User: Which surface of methionine--tRNA ligase does this nanobody cover?
Target sequence: MEVSFEDFKKMDIRVGKIIKVEEPEGSKTMLKMTVDFGNEQRIAMAGLKNYYKPEDFIDKKFVFILNLERKKFLGIESECMILAADNEKGDVVLIRPEKEIEVGSRIR
Starting nanobody: QVQLVESGGGLVQPRGSLRLSCAASGFDSRFWTWSWYRQAPGKEREMVSTIVRKDGSTNYSDSVKGRFTISRDNAKNTVYLHMNSLKPEDTAVYYCNASSLNLDPWGQGTQVTVSS

In silico complex, binder last:
């Protein structure tokens, strides 16, 4: 199914820098990440605990969607979602800017 | 929409065995980690076991180590909990959970009762 360019433009996708990673008590899968977008910071919850360590994230830039319907995990509201690619072999690979770019830069 | 459906619960004698199944259906059901949880009456829900899609690595709570085995059939999009040497303390509703990025569906639960 094709999507229109106008529909694509509705997605608020930005470069964010992860400045804090926590492993919430009571979950074997979830990480709580604090993400800096320059003008604001947001919490991202993601089921990455068994695939990455906190040090894989700290002070690094990744790609996030900010305007998904929000969900709570362990009573914590997730305010954005990190983007990743996966495959049938079970690889989970995060998406990063190819070159240095300012925090908060919009993917268009 | 993704759904998880547990099956295989029932009444069993002490030292008996059961196999629970959890089948995923729906769009985008390629989960990265599967988990079993259980909740006994009047108690908090507790983790029982996990299995990671990438390498098949597993984790078990201390209360079930050596007695329970989690396994996965990727082709059927199904996870199993093989329960052996069952004890009355294992009586609970067992819930399947799966997760990826921002998805963490839960099943409805299946009752396991071990008679005393």
């Amino acid at each position: 199914m094709e999507v229109s360019f106008e529909d694509f433009k509705k997605m608020d996708i930005r470069v964010g820098k992860i400045i804090k990673v926590e492993e919430p008590e009571g979950s074997k899968t979830m990480l709580k990440m604090t993400v800096d977008f320059g003008n604001e910071q947001r919490i991202a919850m993601a089921g990455l605990k068994n695939y990455y360590k906190p040090e894989d994230f700290i002070d690094k830039k990744f790609v996030f969607i900010l305007n998904l319907e929000r969900k709570k995990f362990l009573g914590i509201e997730s305010e954005c979602m990190i983007l990743a690619a996966d495959n049938e072999k079970g690889d989970v690979v995060l998406i990063r800017p190819e070159k240095e770019i300012e925090v908060g830069s919009r993917i268009r | 929409q993704v759904q998880l459906v547990e099956s295989g619960g029932g009444l069993v004698q002490p030292r008996g065995s059961l196999r629970l199944s959890c089948a995923a259906s729906g769009f985008d059901s390629r989960f990265w980690t599967w988990s079993w949880y259980r909740q006994a009456p009047g108690k908090e829900r507790e983790m029982v076991s996990t299995i990671v899609r990438k390498d098949g690595s597993t984790n078990y709570s201390d209360s079930v180590k050596g007695r329970f085995t989690i396994s996965r059939d990727n082709a059927k999009n199904t996870v199993y909990l093989h329960m052996n040497s069952l004890k009355p303390e294992d009586t609970a509703v067992y819930y399947c959970n799966a997760s990826s990025l921002n998805l963490d569906p839960w099943g409805q639960g299946t009752q396991v009762t071990v008679s005393s």

Model: It covers several strands and neighbouring loops, including the target's Lys28 and Thr29, Gly47 to Tyr51, Lys71 and Phe73, and Met81 to Val92. Numbering is sequential along each chain, not an antibody scheme. All structures and binding effects here are model predictions, and experiments might disagree.

User: Does N102G+D104F leave binding better or worse than the starting design, our first incumbent?

Model: Neither; predicted binding is about equal. In CDR3, Phe104 trades a salt bridge to target Lys71 for broader packing around Met30, Met45 and Phe73, while Gly102 gives up most of the asparagine's contact. These may cancel, and the incumbent stays.

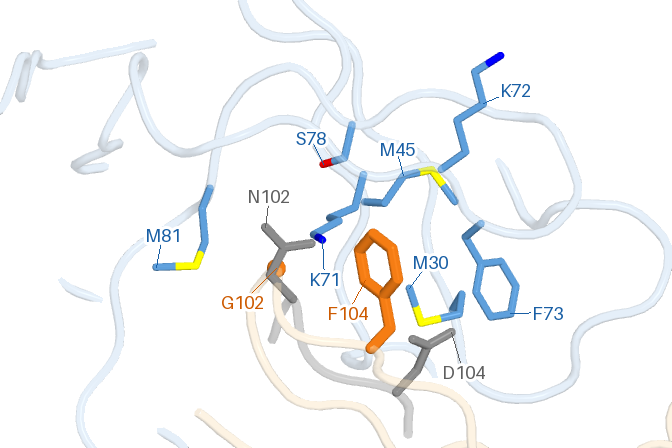
D104F and N102G near target Met30, Lys71, Phe73 and Met81, with old side chains gray, new ones orange and target residues blue. These views use one predicted model apiece and draw its polar contacts as dashes; the text counts only contacts that most of the models share.

User: How does L101F+D104E fare against the incumbent?

Model: Far worse, with no reliable binding mode predicted. Binder Leu101 normally rests on target Met81 and Ile82, its backbone hydrogen-bonded to Gly47. A ring may fit poorly there, though the longer acid at 104 could also be responsible.

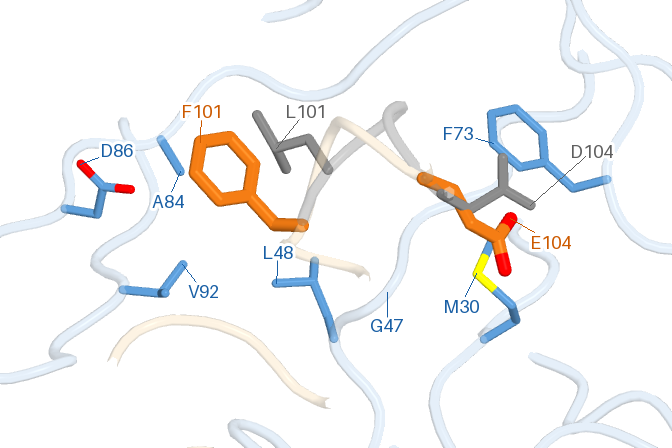
L101F and D104E near target Gly47, Leu48, Phe73 and Ala84.

User: After R30L+S100P+N102R, does binding go down?

Model: Yes, sharply in the prediction, which leaves the complex unresolved. Leu30 cannot keep CDR1's salt bridge to target Asp86. Proline lacks an amide hydrogen and could disrupt Ser100's backbone pairing with target Gly47, but the three effects are inseparable.

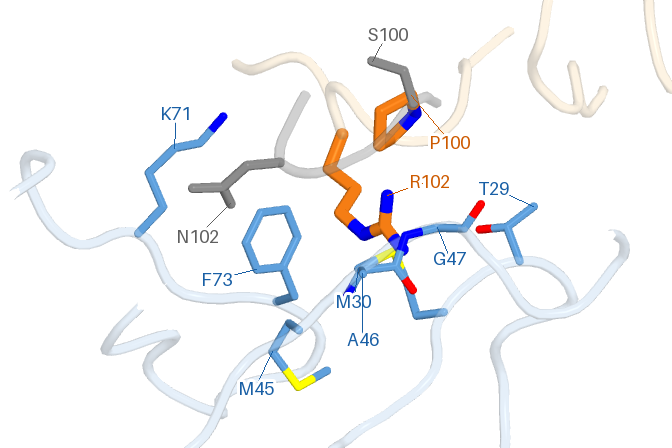
N102R and S100P, overlaid on the earlier pose, near target Met45, Gly47 and Phe73.

User: Say we engineer in R30G+W32Y. Gain, loss or no real change?

Model: No real change is predicted, so the incumbent stays. In CDR1, Tyr32 reproduces the tryptophan's packing on target Leu48, Tyr51 and Val92 and its hydrogen bonds to Tyr51 and Asp86. Gly30 loses touch with the target, suggesting that the arginine's salt bridge is dispensable.

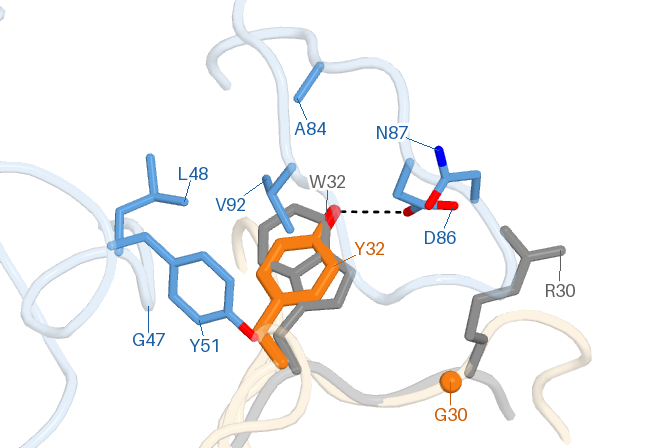
W32Y and R30G near target Leu48, Tyr51, Asp86 and Val92.

User: Does R30Y+D104F favour or disfavour binding?

Model: It favours predicted binding and becomes the incumbent. Tyr30 lies along target Asp86, Asn87 and Glu88, and Phe104 against Met30, Gly47 and Phe73. Broad ring contacts may outweigh the two lost salt bridges, although neither mutation is tested alone.

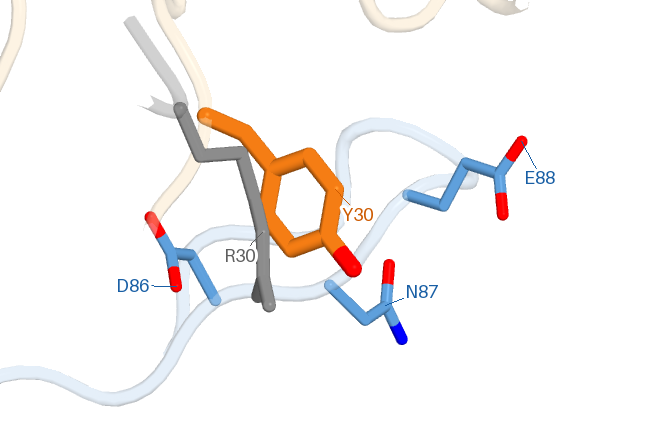
R30Y beside target Asp86, Asn87 and Glu88.

User: Is V52I+S100R+N102G better or worse than this incumbent?

Model: Much worse, by prediction, with no dependable placement. Val52 in CDR2 sits against target Asn50 and Tyr51, where an extra carbon might crowd. Binder Ser100 only grazes Gly47 and Asn102 touches Met81, so the contacts single out no cause.

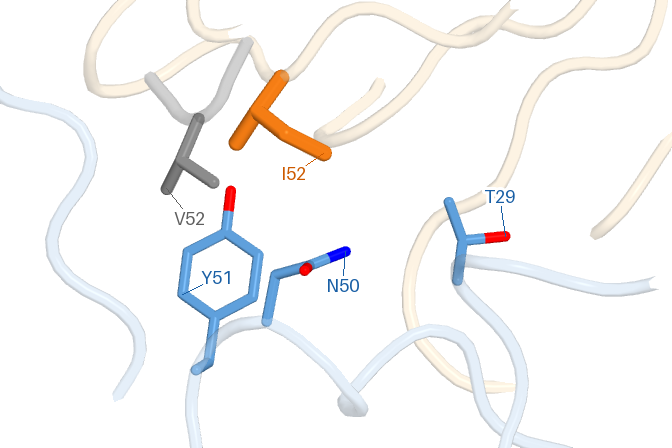
V52I beside target Thr29, Asn50 and Tyr51.

User: How does S29P+Y30F+S100H fare?

Model: It fares far worse in the model, which cannot settle on a complex. Pro29 removes a CDR1 hydrogen bond to target Asp86 and restricts the backbone, Phe30 drops a hydroxyl, and His100 adds bulk. Their shares are unknown.

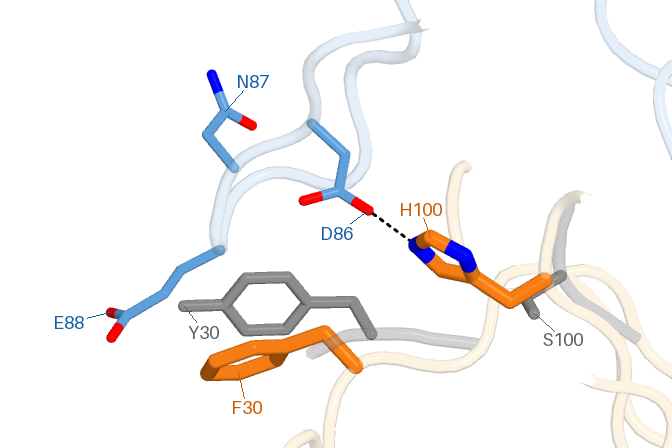
The Y30F and S100H mutant, with target Asp86, Asn87 and Glu88 drawn.

User: Does binding fall with Y30K+S99Y+L101M?

Model: Yes, a steep fall is predicted, and the docking is uncertain. Binder positions 30 and 101 swap established packing for flexible chains. A large ring also replaces little Ser99 against target Thr29, where room may be short.

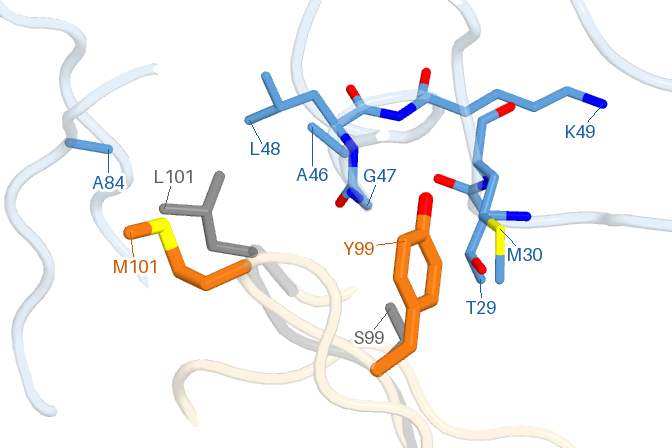
L101M and S99Y, overlaid on the earlier pose, near target Thr29, Met30, Gly47 and Leu48.

User: Suppose we introduce T50E+K54S+S100A. Gain, loss or neither?

Model: A large predicted loss, without a trustworthy structure. In CDR2, Thr50 touches target Lys28, while Lys54 lies along Tyr51 and pairs with Asp91. Serine cannot match that reach or charge, and a glutamate near Lys28 apparently offers no rescue.

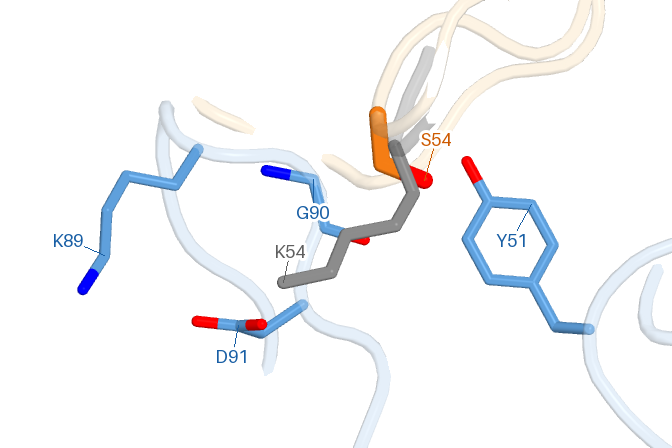
K54S, overlaid on the earlier pose, near target Tyr51, Gly90 and Asp91.

User: Comment on whether T33S+S99V+L103E favours binding.

Model: It does in the prediction, making it the new incumbent. Binder Glu103 forms a salt bridge with target Lys71, where leucine had no lasting contact. Val99 meets Met30 and Gly47 instead of Thr29, plausibly a good match for its nonpolar branches. Ser33 stays against Thr29 but loses a hydrogen bond to Asn50. The credit belongs to the set.

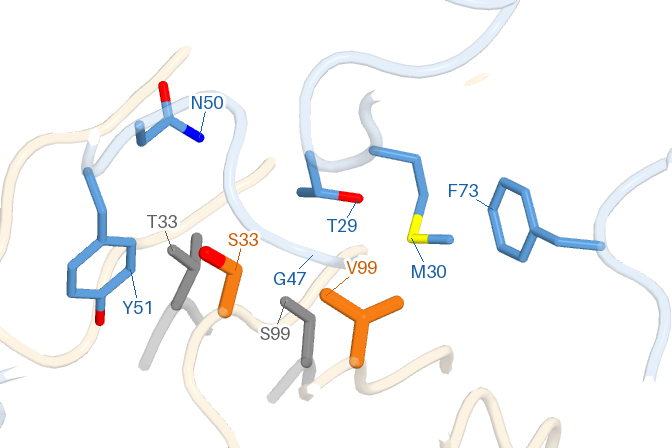
T33S and S99V near target Thr29, Met30, Gly47 and Asn50.

User: Does Y30F+N102M leave binding better or worse?

Model: Neither; computed binding is about level, and the incumbent stays. Phe30 keeps the contacts with target Asn87 and Glu88, so the hydroxyl seems unnecessary here. Met102 reaches target Ser78 as well as Met81, with no evident benefit.

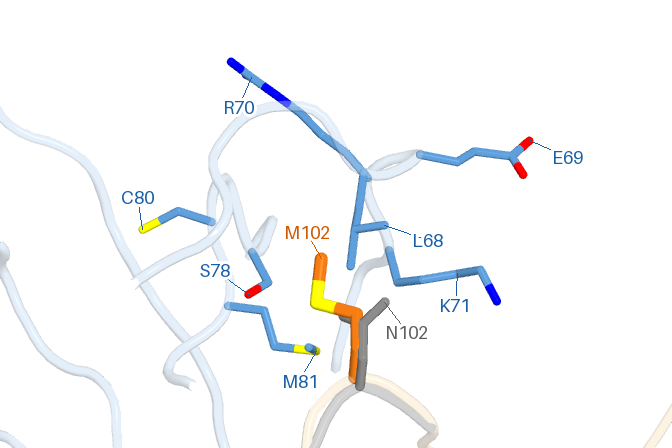
N102M near target Lys71, Ser78 and Met81.

User: How does Y30R+S100G+F104V compare?

Model: Far worse in the prediction, with no convincing arrangement. Val104 probably cannot span target Met30, Met45 and Phe73 as the ring does. The mutant also loses the ring at 30, and Gly100 may loosen CDR3.

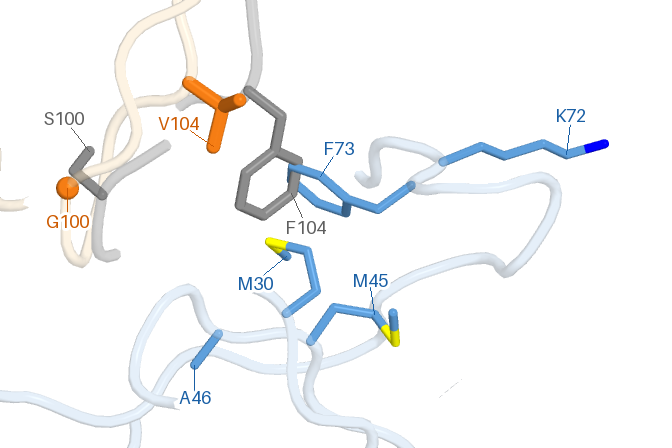
F104V and S100G near target Met30, Met45 and Phe73.

User: After R53N+S100F, is binding lower?

Model: Yes, it is predicted to drop. Asn53 in CDR2 loses arginine's hydrogen bond to the backbone of target Glu88 and merely brushes Tyr51. Phe100 no longer pairs with Gly47, although binder Leu101 does, and its ring finds no stable partner.

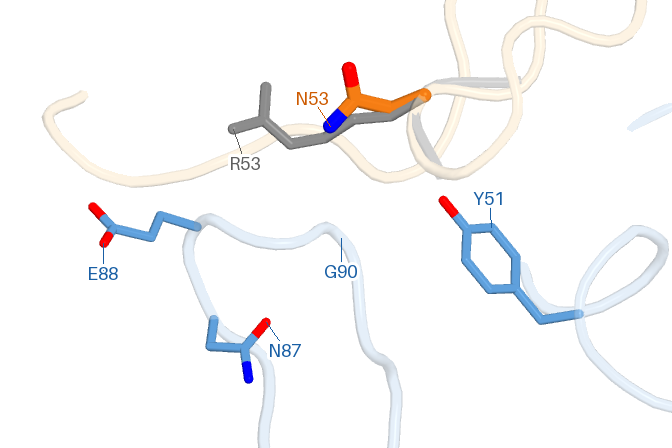
R53N near target Tyr51, Asn87, Glu88 and Gly90.

User: Say we add W32Y+S100R+N102G. Gain, loss or no real change?

Model: A predicted gain, and it becomes the incumbent. Tyr32 keeps most of the tryptophan's contacts, Arg100 retains the backbone bond to target Gly47, and Gly102 hardly reaches the target. Binder Leu101 regains its own bond to Gly47 and now packs from Leu48 across to Ala84, perhaps because the loop settles differently. S100R+N102G fares badly alongside V52I on an earlier incumbent, so context matters.

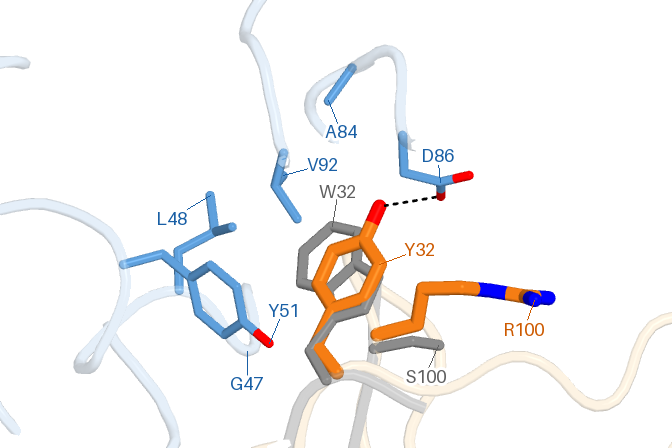
W32Y and S100R near target Gly47, Leu48, Tyr51 and Asp86.

User: Does Y32H+L101S favour or disfavour binding?

Model: It disfavours binding in the model. His32 keeps both hydrogen bonds but stops packing on target Leu48 and Asp86. Ser101 offers a hydrogen bond to the backbone of target Ile82 in place of leucine's extensive packing. The lost nonpolar contact is the likely cost.

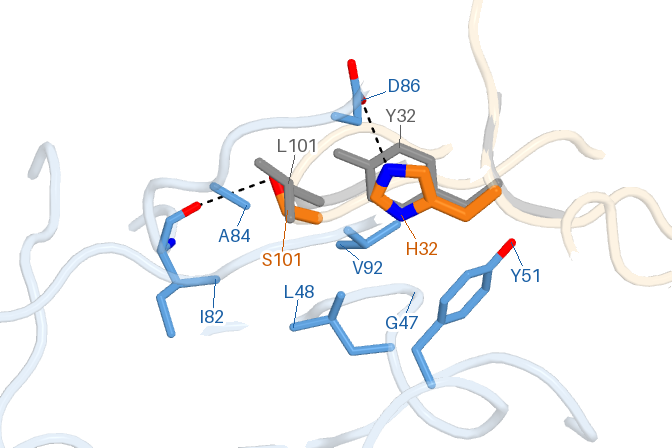
L101S and Y32H near target Leu48, Tyr51, Ile82 and Ala84.

User: Is Y32F+R100N better or worse than the incumbent?

Model: Neither; expected binding is similar, so it is not carried forward. Phe32 preserves the packing without the hydrogen bond to target Asp86, and Asn100 preserves the backbone bond to Gly47. Neither the hydroxyl nor the arginine's charge looks essential.

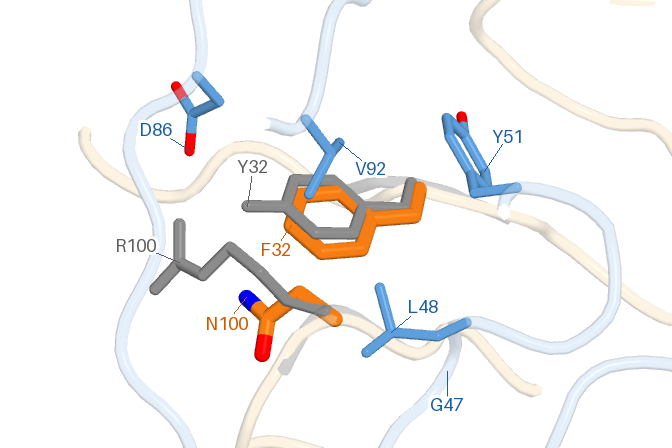
Y32F and R100N near target Gly47, Leu48, Tyr51 and Asp86.

User: How does Y30D+G102N+F104L fare?

Model: Its predicted binding is far worse. Asp30 leaves the interface, possibly repelled by target Asp86 and Glu88. Leu104 keeps target Met30 and Phe73 but loses Lys71, Lys72 and Ser78. Asn102's renewed contact with Met81 does not appear to compensate.

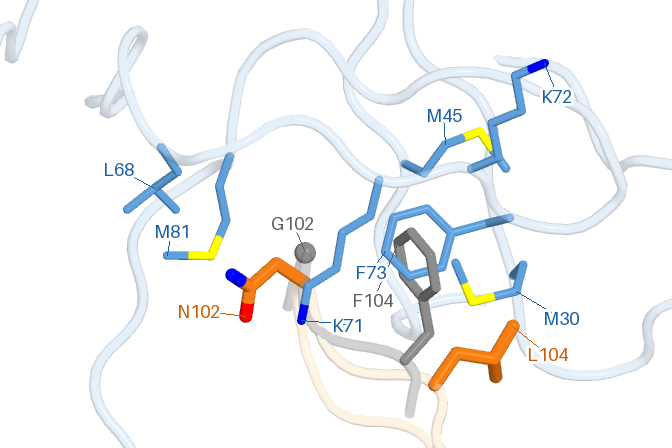
F104L and G102N near target Met30, Lys71, Phe73 and Met81.

User: Which design is best overall, and what does this target want?

Model: The best carries R30Y+W32Y+T33S+S99V+S100R+N102G+L103E+D104F. It is predicted to bind far better than the start, with a confidently modelled interface.
Final nanobody: QVQLVESGGGLVQPRGSLRLSCAASGFDSYFYSWSWYRQAPGKEREMVSTIVRKDGSTNYSDSVKGRFTISRDNAKNTVYLHMNSLKPEDTAVYYCNAVRLGEFPWGQGTQVTVSS

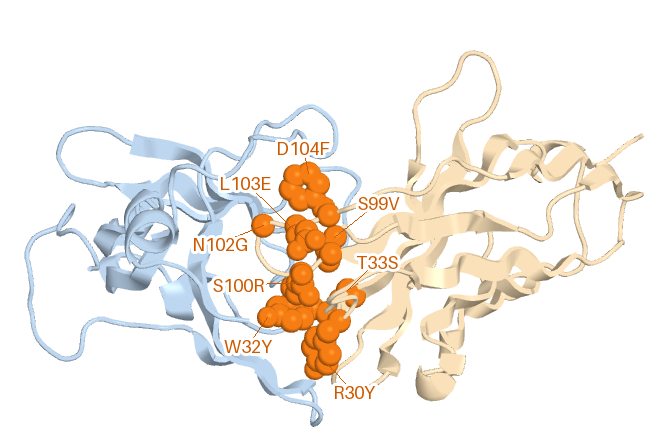
The final complex, with the target pale blue, the binder pale orange and side chains changed from the start as orange spheres.

The predictions favour three anchors on the binder. Position 32 wants an aromatic ring against target Leu48, Tyr51 and Val92, with Trp, Tyr and Phe all serving. Position 101 wants leucine on the nonpolar patch around target Ile82, with the backbone there and at 100 pairing with Gly47. Position 104 wants phenylalanine between target Met30 and Phe73.

Around these, they favour a ring at 30 near target Asp86, valine at 99, and keeping Val52 and Lys54 against target Tyr51. Positions 100 and 102 accept quite different side chains, depending on context. Salt bridges seem secondary, as even Glu103's is absent from the final model.

They argue against replacing Leu101, shrinking Phe104, putting an acid at 30 or adding proline to these loops, though each warning rests on mutants carrying several mutations.